Shaping a minibinder for a nucleotidyltransferase domain

How does a small protein grip a surface that is both oily and charged? This site on a nucleotidyltransferase domain-containing protein from an Omnitrophica bacterium sets hydrophobic side chains among acidic residues and arginines. A binder has to cover the oily parts without burying charges that lack a partner. All structures and binding effects here are computed predictions, and none is an experimental finding.

The target sequence: MNLPVEEIVRIIRDRYPDTIAIYLFGSQAEGATHGESDLDLAVLLPYTTAAKVDLVEWIDLTQSIERCSEIDRVDLINLRRVDTVFRFQVVAKGNRIFCSDKSSADEFEILTIALYQQLEFERKEIIEEGIRSGRFHHV

The starting binder, 69 residues long: MSDRELLKEVLRDVLDQVGDDTDDEYAYRVVKQYMRMNGIYLKSGEEFTREQFYSALKEVREERRKAAQ

In silico complex, binder last:
């Protein structure tokens, strides 16, 4: 597949000129499709821009990408408006196809990884506490 | 509340705002992005599938059609 990356980036930046980074992830990055989407893109925006994203305009932007790429099912992610697990999947398994501010993008990725590791640590503590409780009933 | 009932509840709210006759794919995208941006998750922590969505949409539209009679 010959993805028109430059045109996709241009369409996104025309609407959101303060875009920090764009990631390609999911089925295209992993070479697998599950029928939910054929192209998965995530957009890293500044905090205030991301918070003010209009849902209708976001869907219109998604449709514009579908037209230029000729891909029927594009999924466009507002990366600051998804949970930590989702963010981790994007930054850990995806590819940065555009970046205007490396420092800001790196900070976002570092924070995402740290928060994800804390979630994993908390889940591990819950499991170990259950095991530890069982030990006190034997001797 | 079940995942199906949660999805139907969100879908009812969306259809109230965008209209009962909204294109199926457009409704799918609105609900998907709305749930993400508002932190609304299924019990599994996974997002709904197209099969789950279109099944719920069919039911909600049938409910509304019968209520309008």
């Amino acid at each position: 597949m010959n993805l028109p990356v430059e045109e996709i980036v241009r369409i996104i930046r025309d609407r959101y000129p303060d875009t920090i980074a764009i990631y390609l992830f999911g089925s295209q990055a992993e070479g697998a499709t599950h029928g939910e989407s054929d192209l998965d893109l995530a957009v890293l925006l500044p905090y205030t821009t991301a918070a003010k994203v209009d849902l209708v305009e976001w869907i219109d932007l998604t449709q514009s990408i579908e037209r230029c790429s000729e891909i029927d099912r594009v999924d466009l992610i507002n990366l600051r408006r998804v949970d930590t697990v989702f963010r981790f999947q994007v930054v850990a398994k995806g590819n940065r196809i555009f970046c205007s501010d490396k420092s800001s993008a790196d900070e976002f990725e570092i924070l995402t990884i740290a928060l994800y590791q804390q979630l994993e640590f908390e889940r591990k503590e819950i499991i170990e506490e259950g095991i530890r409780s069982g030990r006190f009933h034997h001797v | 509340m079940s995942d199906r009932e949660l999805l139907k509840e969100v879908l009812r709210d969306v259809l109230d705002q965008v209209g009962d006759d909204t294109d199926d794919e457009y409704a799918y995208r609105v609900v998907k992005q709305y749930m993400r941006m508002n932190g609304i998750y299924l019990k599994s922590g996974e997002e709904f599938t197209r099969e789950q969505f279109y099944s719920a949409l069919k039911e909600v539209r049938e409910e509304r059609r019968k209520a309008a009679q």

The binder meets the target mainly through its second helix. Each variant mutates the best design so far, initially the starting binder, and is compared with it. Mutations are always in the binder, and the residues they touch are the target's.

Suppose tyrosine 26, which rests on the target's Ile59, is changed to arginine. What happens to binding? It is predicted to weaken. Arg26 forms a salt bridge with Asp60 and a hydrogen bond with Gln63, but leaves Ile59, while the binder's Tyr41 loses Asp83. The polar gains apparently do not repay the lost packing.

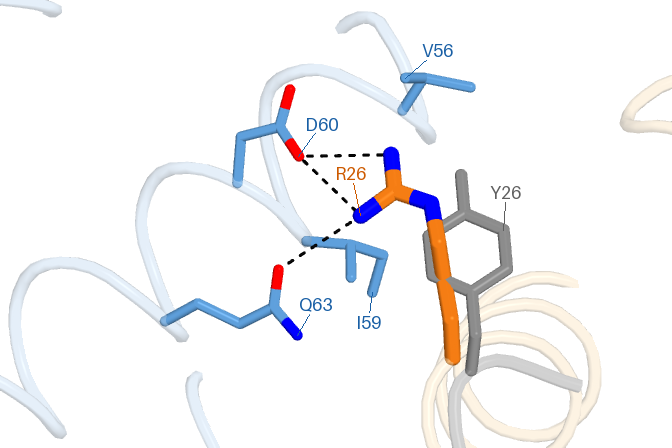
Tyrosine 26 to arginine near Val56, Ile59, Asp60 and Gln63, with the old side chain gray, the new one orange and target residues blue. These views use one predicted model apiece and draw its polar contacts as dashes; the text follows the consensus of the predictions, so the two can differ.

Tyrosine 28 only grazes the target's Glu36, so how does a variant with valine there compare? It falls far short in predicted affinity. Val28 makes no lasting contact, and the binder's Lys32 pairs with Asp75 as its Arg36 leaves Val82. These shifts hardly explain so large a loss.

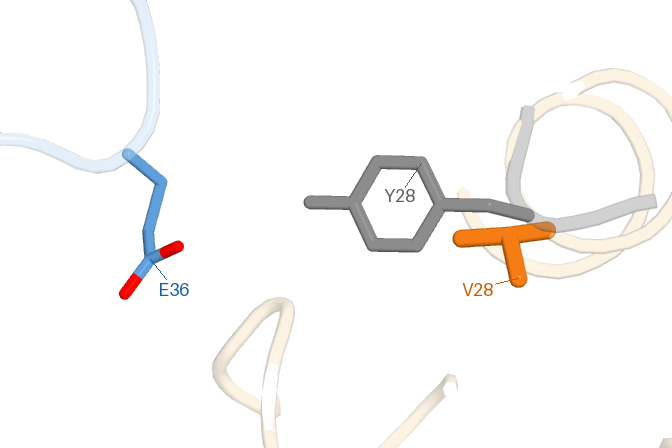
Tyrosine 28 to valine, near the target's Glu36.

Is arginine 36 to leucine good or bad news, given that the arginine pairs with the target's Asp75 and lies against Ile77 and Val82? It is very bad news for predicted binding. The binder has no reliable placement on the target. Leucine offers a hydrophobic surface but no charge, which suggests that the salt bridge matters.

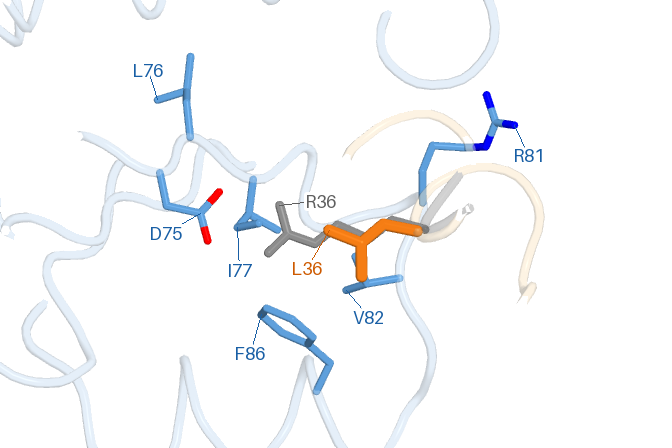
Arginine 36 to leucine, near the target's Asp75, Ile77 and Val82.

Suppose glutamine 33 to leucine comes with phenylalanine 48 to valine. Gln33 touches the target's Leu55 and Trp58 and hydrogen bonds to the Leu76 backbone, while Phe48, in a loop, has no stable target contact. What follows? Binding is expected to weaken greatly, and the complex becomes uncertain. Leucine cannot make that hydrogen bond and valine may loosen the binder's fold, but the effects cannot be separated.

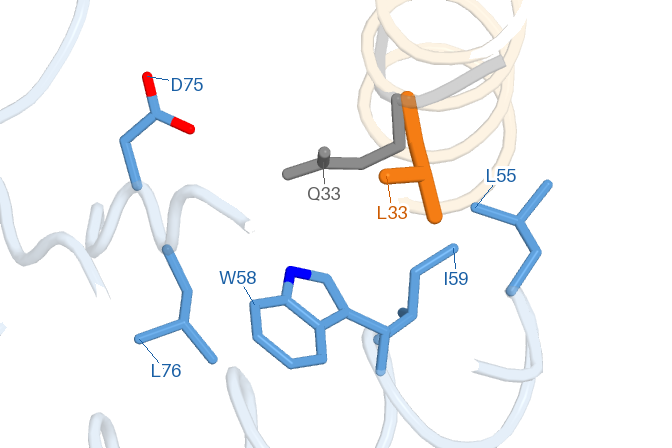
Glutamine 33 to leucine, laid onto the earlier design's pose, near the target's Leu55, Trp58 and Leu76.

How does arginine 29 to histidine compare, when the arginine lies across the target's Ile59 and forms a salt bridge with Glu66? Its predicted binding is far poorer, with no trustworthy arrangement of the two proteins. Histidine is shorter and stiffer, and may be unable to reach Glu66.

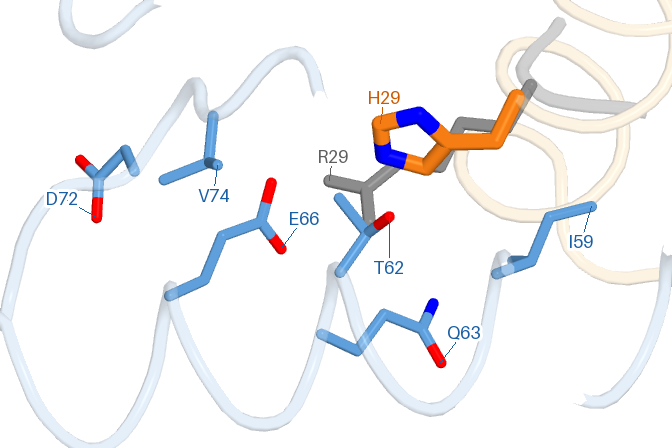
Arginine 29 to histidine, near the target's Ile59 and Glu66.

What is the news for arginine 36 to tryptophan, at the position touching the target's Asp75, Ile77 and Val82? The prediction is much weaker binding, again without a dependable placement. A large ring seems no substitute for a flexible, positive side chain beside Asp75.

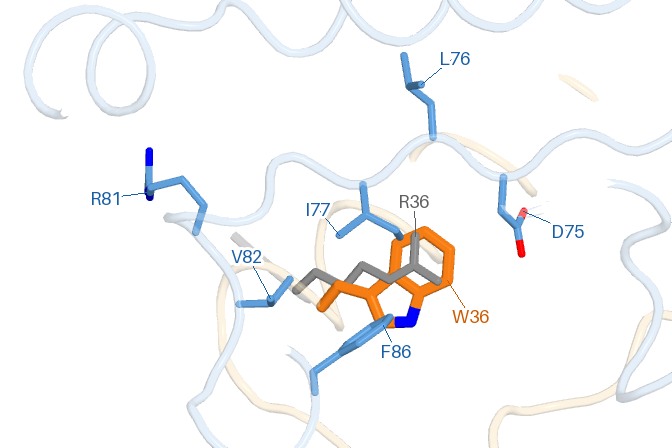
Arginine 36 to tryptophan, near the target's Asp75, Ile77 and Val82.

Suppose arginine 36 to tyrosine is combined with glutamate 47 to tryptophan, replacing the partner of the target's Asp75 and a loop residue that just brushes Phe86. What happens? Predicted binding drops steeply, and no convincing complex emerges. Losing the arginine could suffice, judging by the other mutations there, so the effect of Trp47 is unknown.

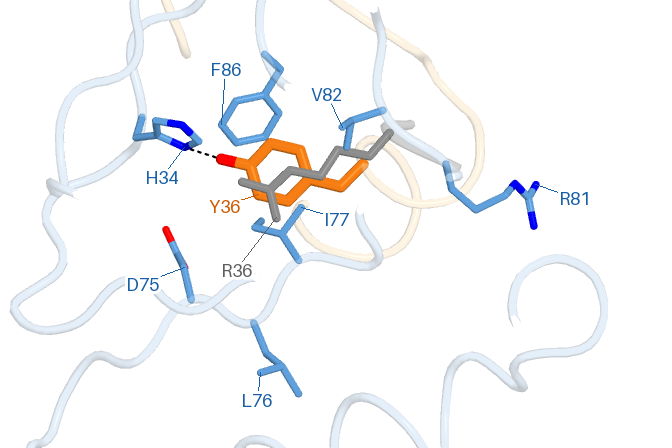
Arginine 36 to tyrosine, near the target's Asp75, Val82 and Phe86.

Where does tyrosine 28 to proline stand, given the tyrosine's faint contact with the target's Glu36? It stands far below the best design so far in computed binding, and its position on the target is unresolved. Proline disrupts helices, but valine also fares poorly here, so the tyrosine may support the binder's own structure.

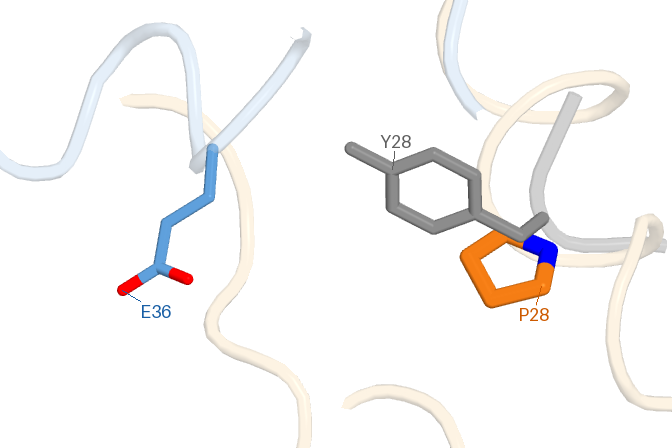
Tyrosine 28 to proline, near the target's Glu36.

Does arginine 29 to alanine help or hurt, trimming the side chain that touches the target's Ile59 and Glu66? It is predicted to hurt greatly. Ala29 still meets Ile59, but the salt bridge is gone and the binder's Tyr41 slips off Asp83. Touching Ile59 seems insufficient at this position.

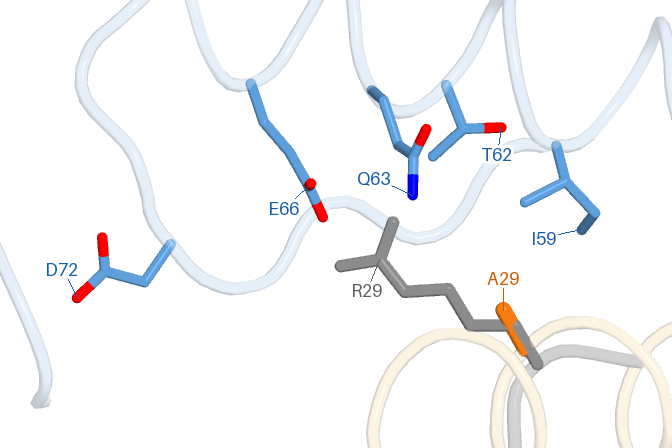
Arginine 29 to alanine, near the target's Ile59 and Glu66.

Suppose methionine 37, which touches the target's Trp58 and Arg81 and hydrogen bonds to Arg81 through its backbone, becomes tryptophan. What happens to binding? It is predicted to improve, and this variant becomes the best design so far. Trp37 keeps those contacts and adds Val53, Asp54, Leu55 and Asn78, although the binder's Arg36 leaves Ile77. The broad ring probably fills space that methionine leaves open.

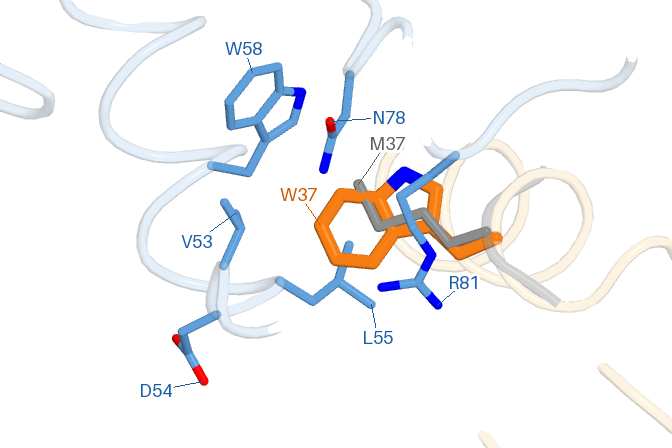
Methionine 37 to tryptophan, among the target's Val53, Asp54, Leu55, Trp58, Asn78 and Arg81.

How do tryptophan 37 to glutamine and arginine 50 to glutamate fare together? Trp37 occupies the patch just described, while Arg50, on the third helix, makes a backbone hydrogen bond to the target's Glu36 and sits against the like charge of Arg73. The pair falls far short in predicted affinity. Gln37 retains only Arg81, and Glu50 gains a salt bridge with Arg73 but crowds the negative Glu36. Lost ring packing is a plausible cause, though neither mutation is tested alone.

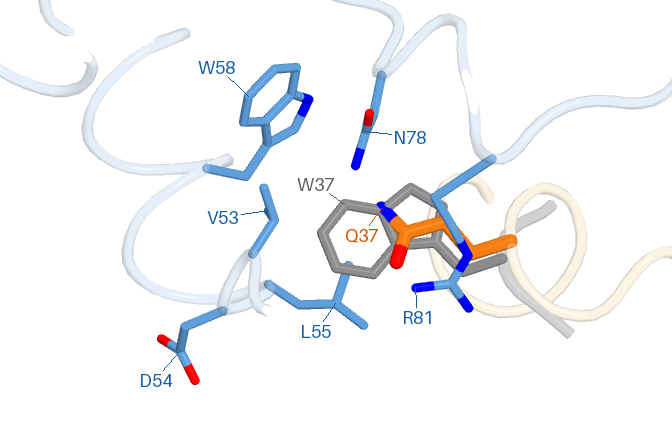
Tryptophan 37 to glutamine, near the target's Leu55, Trp58 and Arg81.

Is tyrosine 26 to tryptophan, on the target's Ile59, good or bad news? It is neither: predicted binding is about the same, and tyrosine stays. Trp26 touches Val56 as well as Ile59, and the binder's Val30 shifts from Ile59 to Leu55. Either aromatic ring seems to cover this surface adequately.

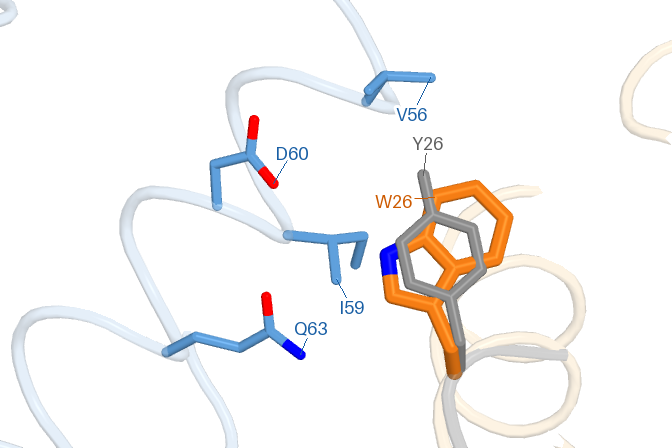
Tyrosine 26 to tryptophan, near the target's Val56 and Ile59.

Suppose arginine 29 becomes glutamine. Besides touching the target's Ile59 and Glu66, the arginine now hydrogen bonds to the Asp72 backbone. What changes? Predicted binding changes little, and arginine is kept. Gln29 stays on Ile59 and hydrogen bonds to Gln63 and Glu66. A flexible polar side chain that reaches Glu66 can apparently do without a charge.

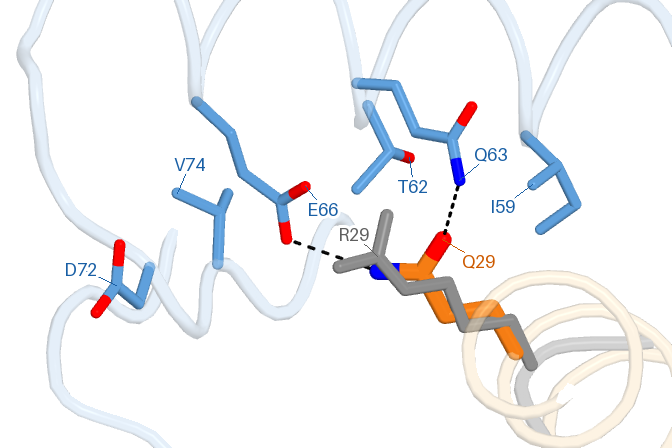
Arginine 29 to glutamine, near the target's Ile59, Gln63 and Glu66.

How does tryptophan 37 to valine compare, replacing the ring that spans the target's Val53, Leu55, Trp58 and their neighbors? Its modelled binding is far weaker. Val37 only skims Leu55 and Arg81, and the binder's Glu47 comes near the like-charged Asp75. This single mutation suggests that the position needs size as well as hydrophobicity.

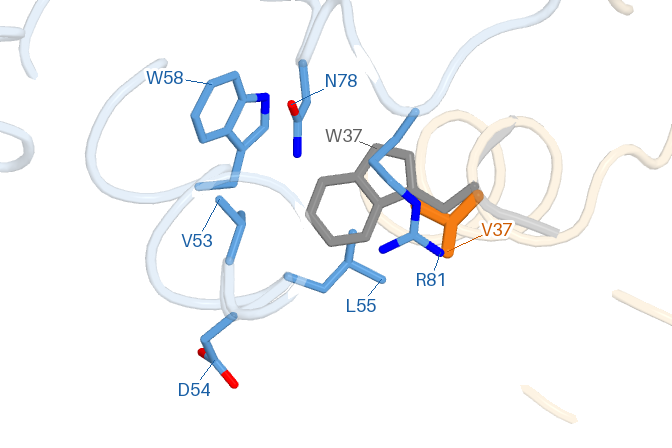
Tryptophan 37 to valine, near the target's Leu55, Trp58 and Arg81.

Is arginine 29 to tyrosine good or bad news for the position linking the target's Ile59, Glu66 and Asp72? It is bad news for predicted binding. Tyr29 lies against Ile59, Thr62 and Glu66 and hydrogen bonds to Glu66 and the Val74 backbone, while the binder's Val30 leaves Ile59. The contacts look reasonable and do not explain the loss, though a rigid ring may fit less comfortably.

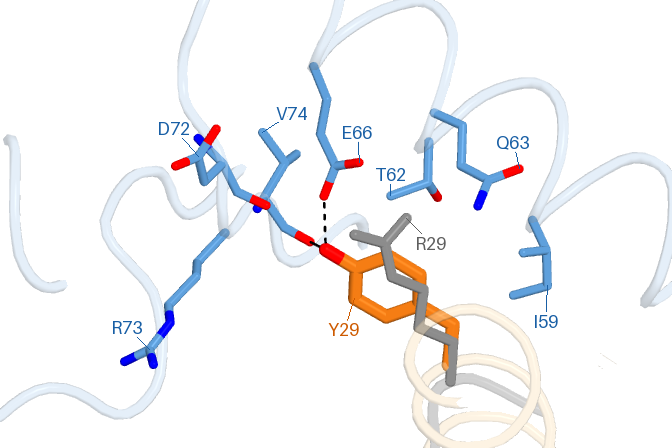
Arginine 29 to tyrosine, near the target's Ile59, Thr62, Glu66 and Val74.

Suppose arginine 29, with those same target partners, becomes isoleucine. What happens? Binding is expected to weaken. Ile29 keeps only Ile59 and, like alanine, has nothing to offer Glu66, which probably accounts for the decline.

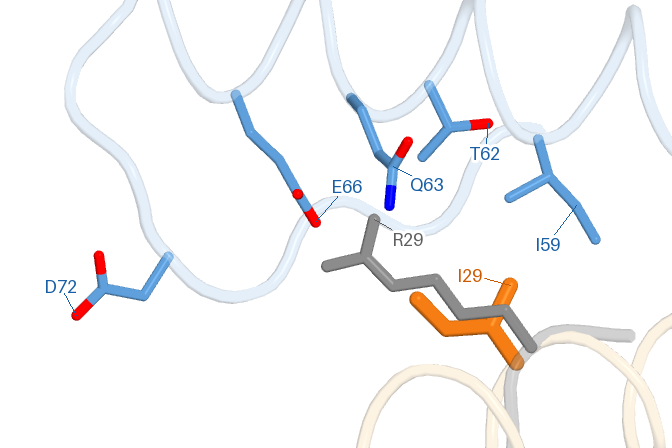
Arginine 29 to isoleucine, near the target's Ile59, Glu66 and Asp72.

How does valine 30 to alanine compare, shrinking a side chain that rests on the target's Ile59? It outperforms the best design so far in predicted binding and takes its place. Ala30 touches Leu55 instead. The binder's Tyr26 gains Gln63, its Tyr34 gains Leu55, and its Gln33 trades Leu55 for a hydrogen bond to Asp75, while its Arg50 stops pressing on Arg73. A smaller, helix-friendly residue may let the whole helix settle better.

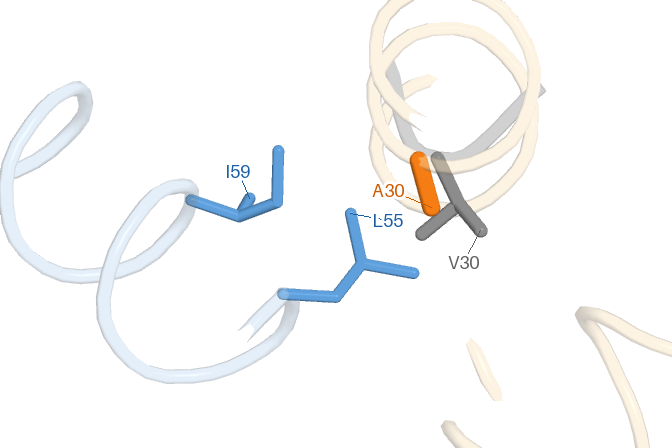
Valine 30 to alanine, near the target's Leu55 and Ile59.

Do asparagine 38 to aspartate and tyrosine 41 to leucine together help or hurt? Asn38 hardly reaches the target's Arg81, and Tyr41, in a loop, now hydrogen bonds to Asp83. The pair is predicted to hurt. Asp38 forms a salt bridge with Arg81, but Leu41 finds no lasting partner. Losing Asp83 may outweigh the gain, although the mutations are not separated.

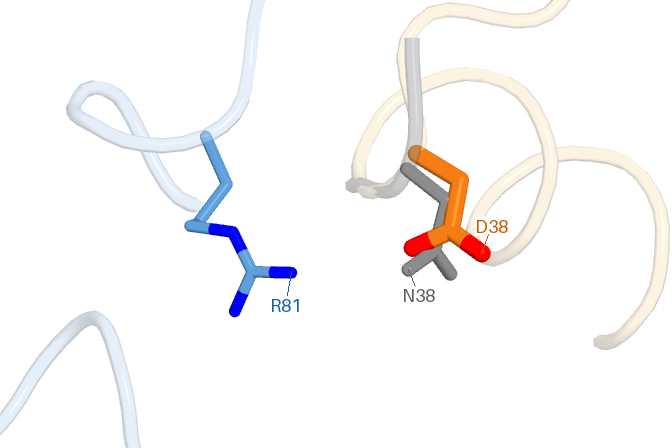
Asparagine 38 to aspartate, near the target's Arg81.

Suppose alanine 27 to valine comes with tyrosine 41 to lysine. Ala27 has no regular target contact, and Tyr41 hydrogen bonds to the target's Asp83. What happens to binding? It is predicted to improve, and both mutations are kept. Lys41 forms a salt bridge with Asp83, while Val27 remains off the interface. The binder's Val14 also reaches Leu55, and its Tyr26 hydrogen bonds to the Val56 backbone. The charge pair and subtle repacking could each contribute, so neither mutation can claim the credit.

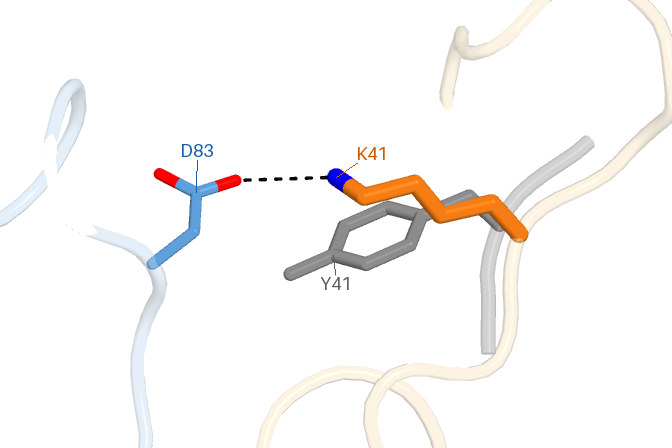
Tyrosine 41 to lysine, near the target's Asp83.

Which design is best overall? It carries alanine 27 to valine, valine 30 to alanine, methionine 37 to tryptophan and tyrosine 41 to lysine. Its interface is modelled with confidence, and its predicted binding is far better than that of the starting binder.

The final sequence: MSDRELLKEVLRDVLDQVGDDTDDEYVYRAVKQYMRWNGIKLKSGEEFTREQFYSALKEVREERRKAAQ

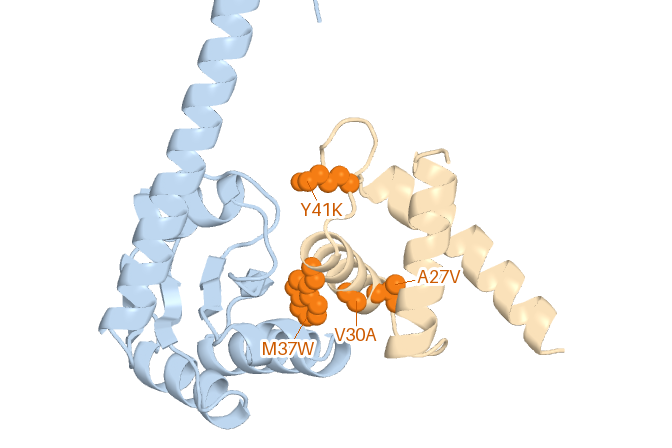
The whole final complex, with the target pale blue, the binder pale orange and side chains that differ from the start as orange spheres.

So what does this target want from a binder? The predictions favor a helix that covers the hydrophobic surface around the target's Leu55, Trp58 and Ile59, with tryptophan at binder position 37, a small alanine at 30 and an aromatic ring at 26. Around that patch they favor partners for the target's acidic residues: arginine at 36 for Asp75, and arginine or glutamine at 29 for Glu66. With less certainty, since the evidence comes from paired mutations, they favor keeping glutamine at 33 for the Leu76 backbone and placing lysine at 41 for Asp83, alongside valine at 27.

The predictions argue against shrinking position 37, putting hydrophobic residues at 36, or using rings or nonpolar side chains at 29. They also favor leaving the binder's Tyr28 alone, despite its modest contact. A new salt bridge is no guarantee of better predicted binding when packing or another polar contact is given up along the way.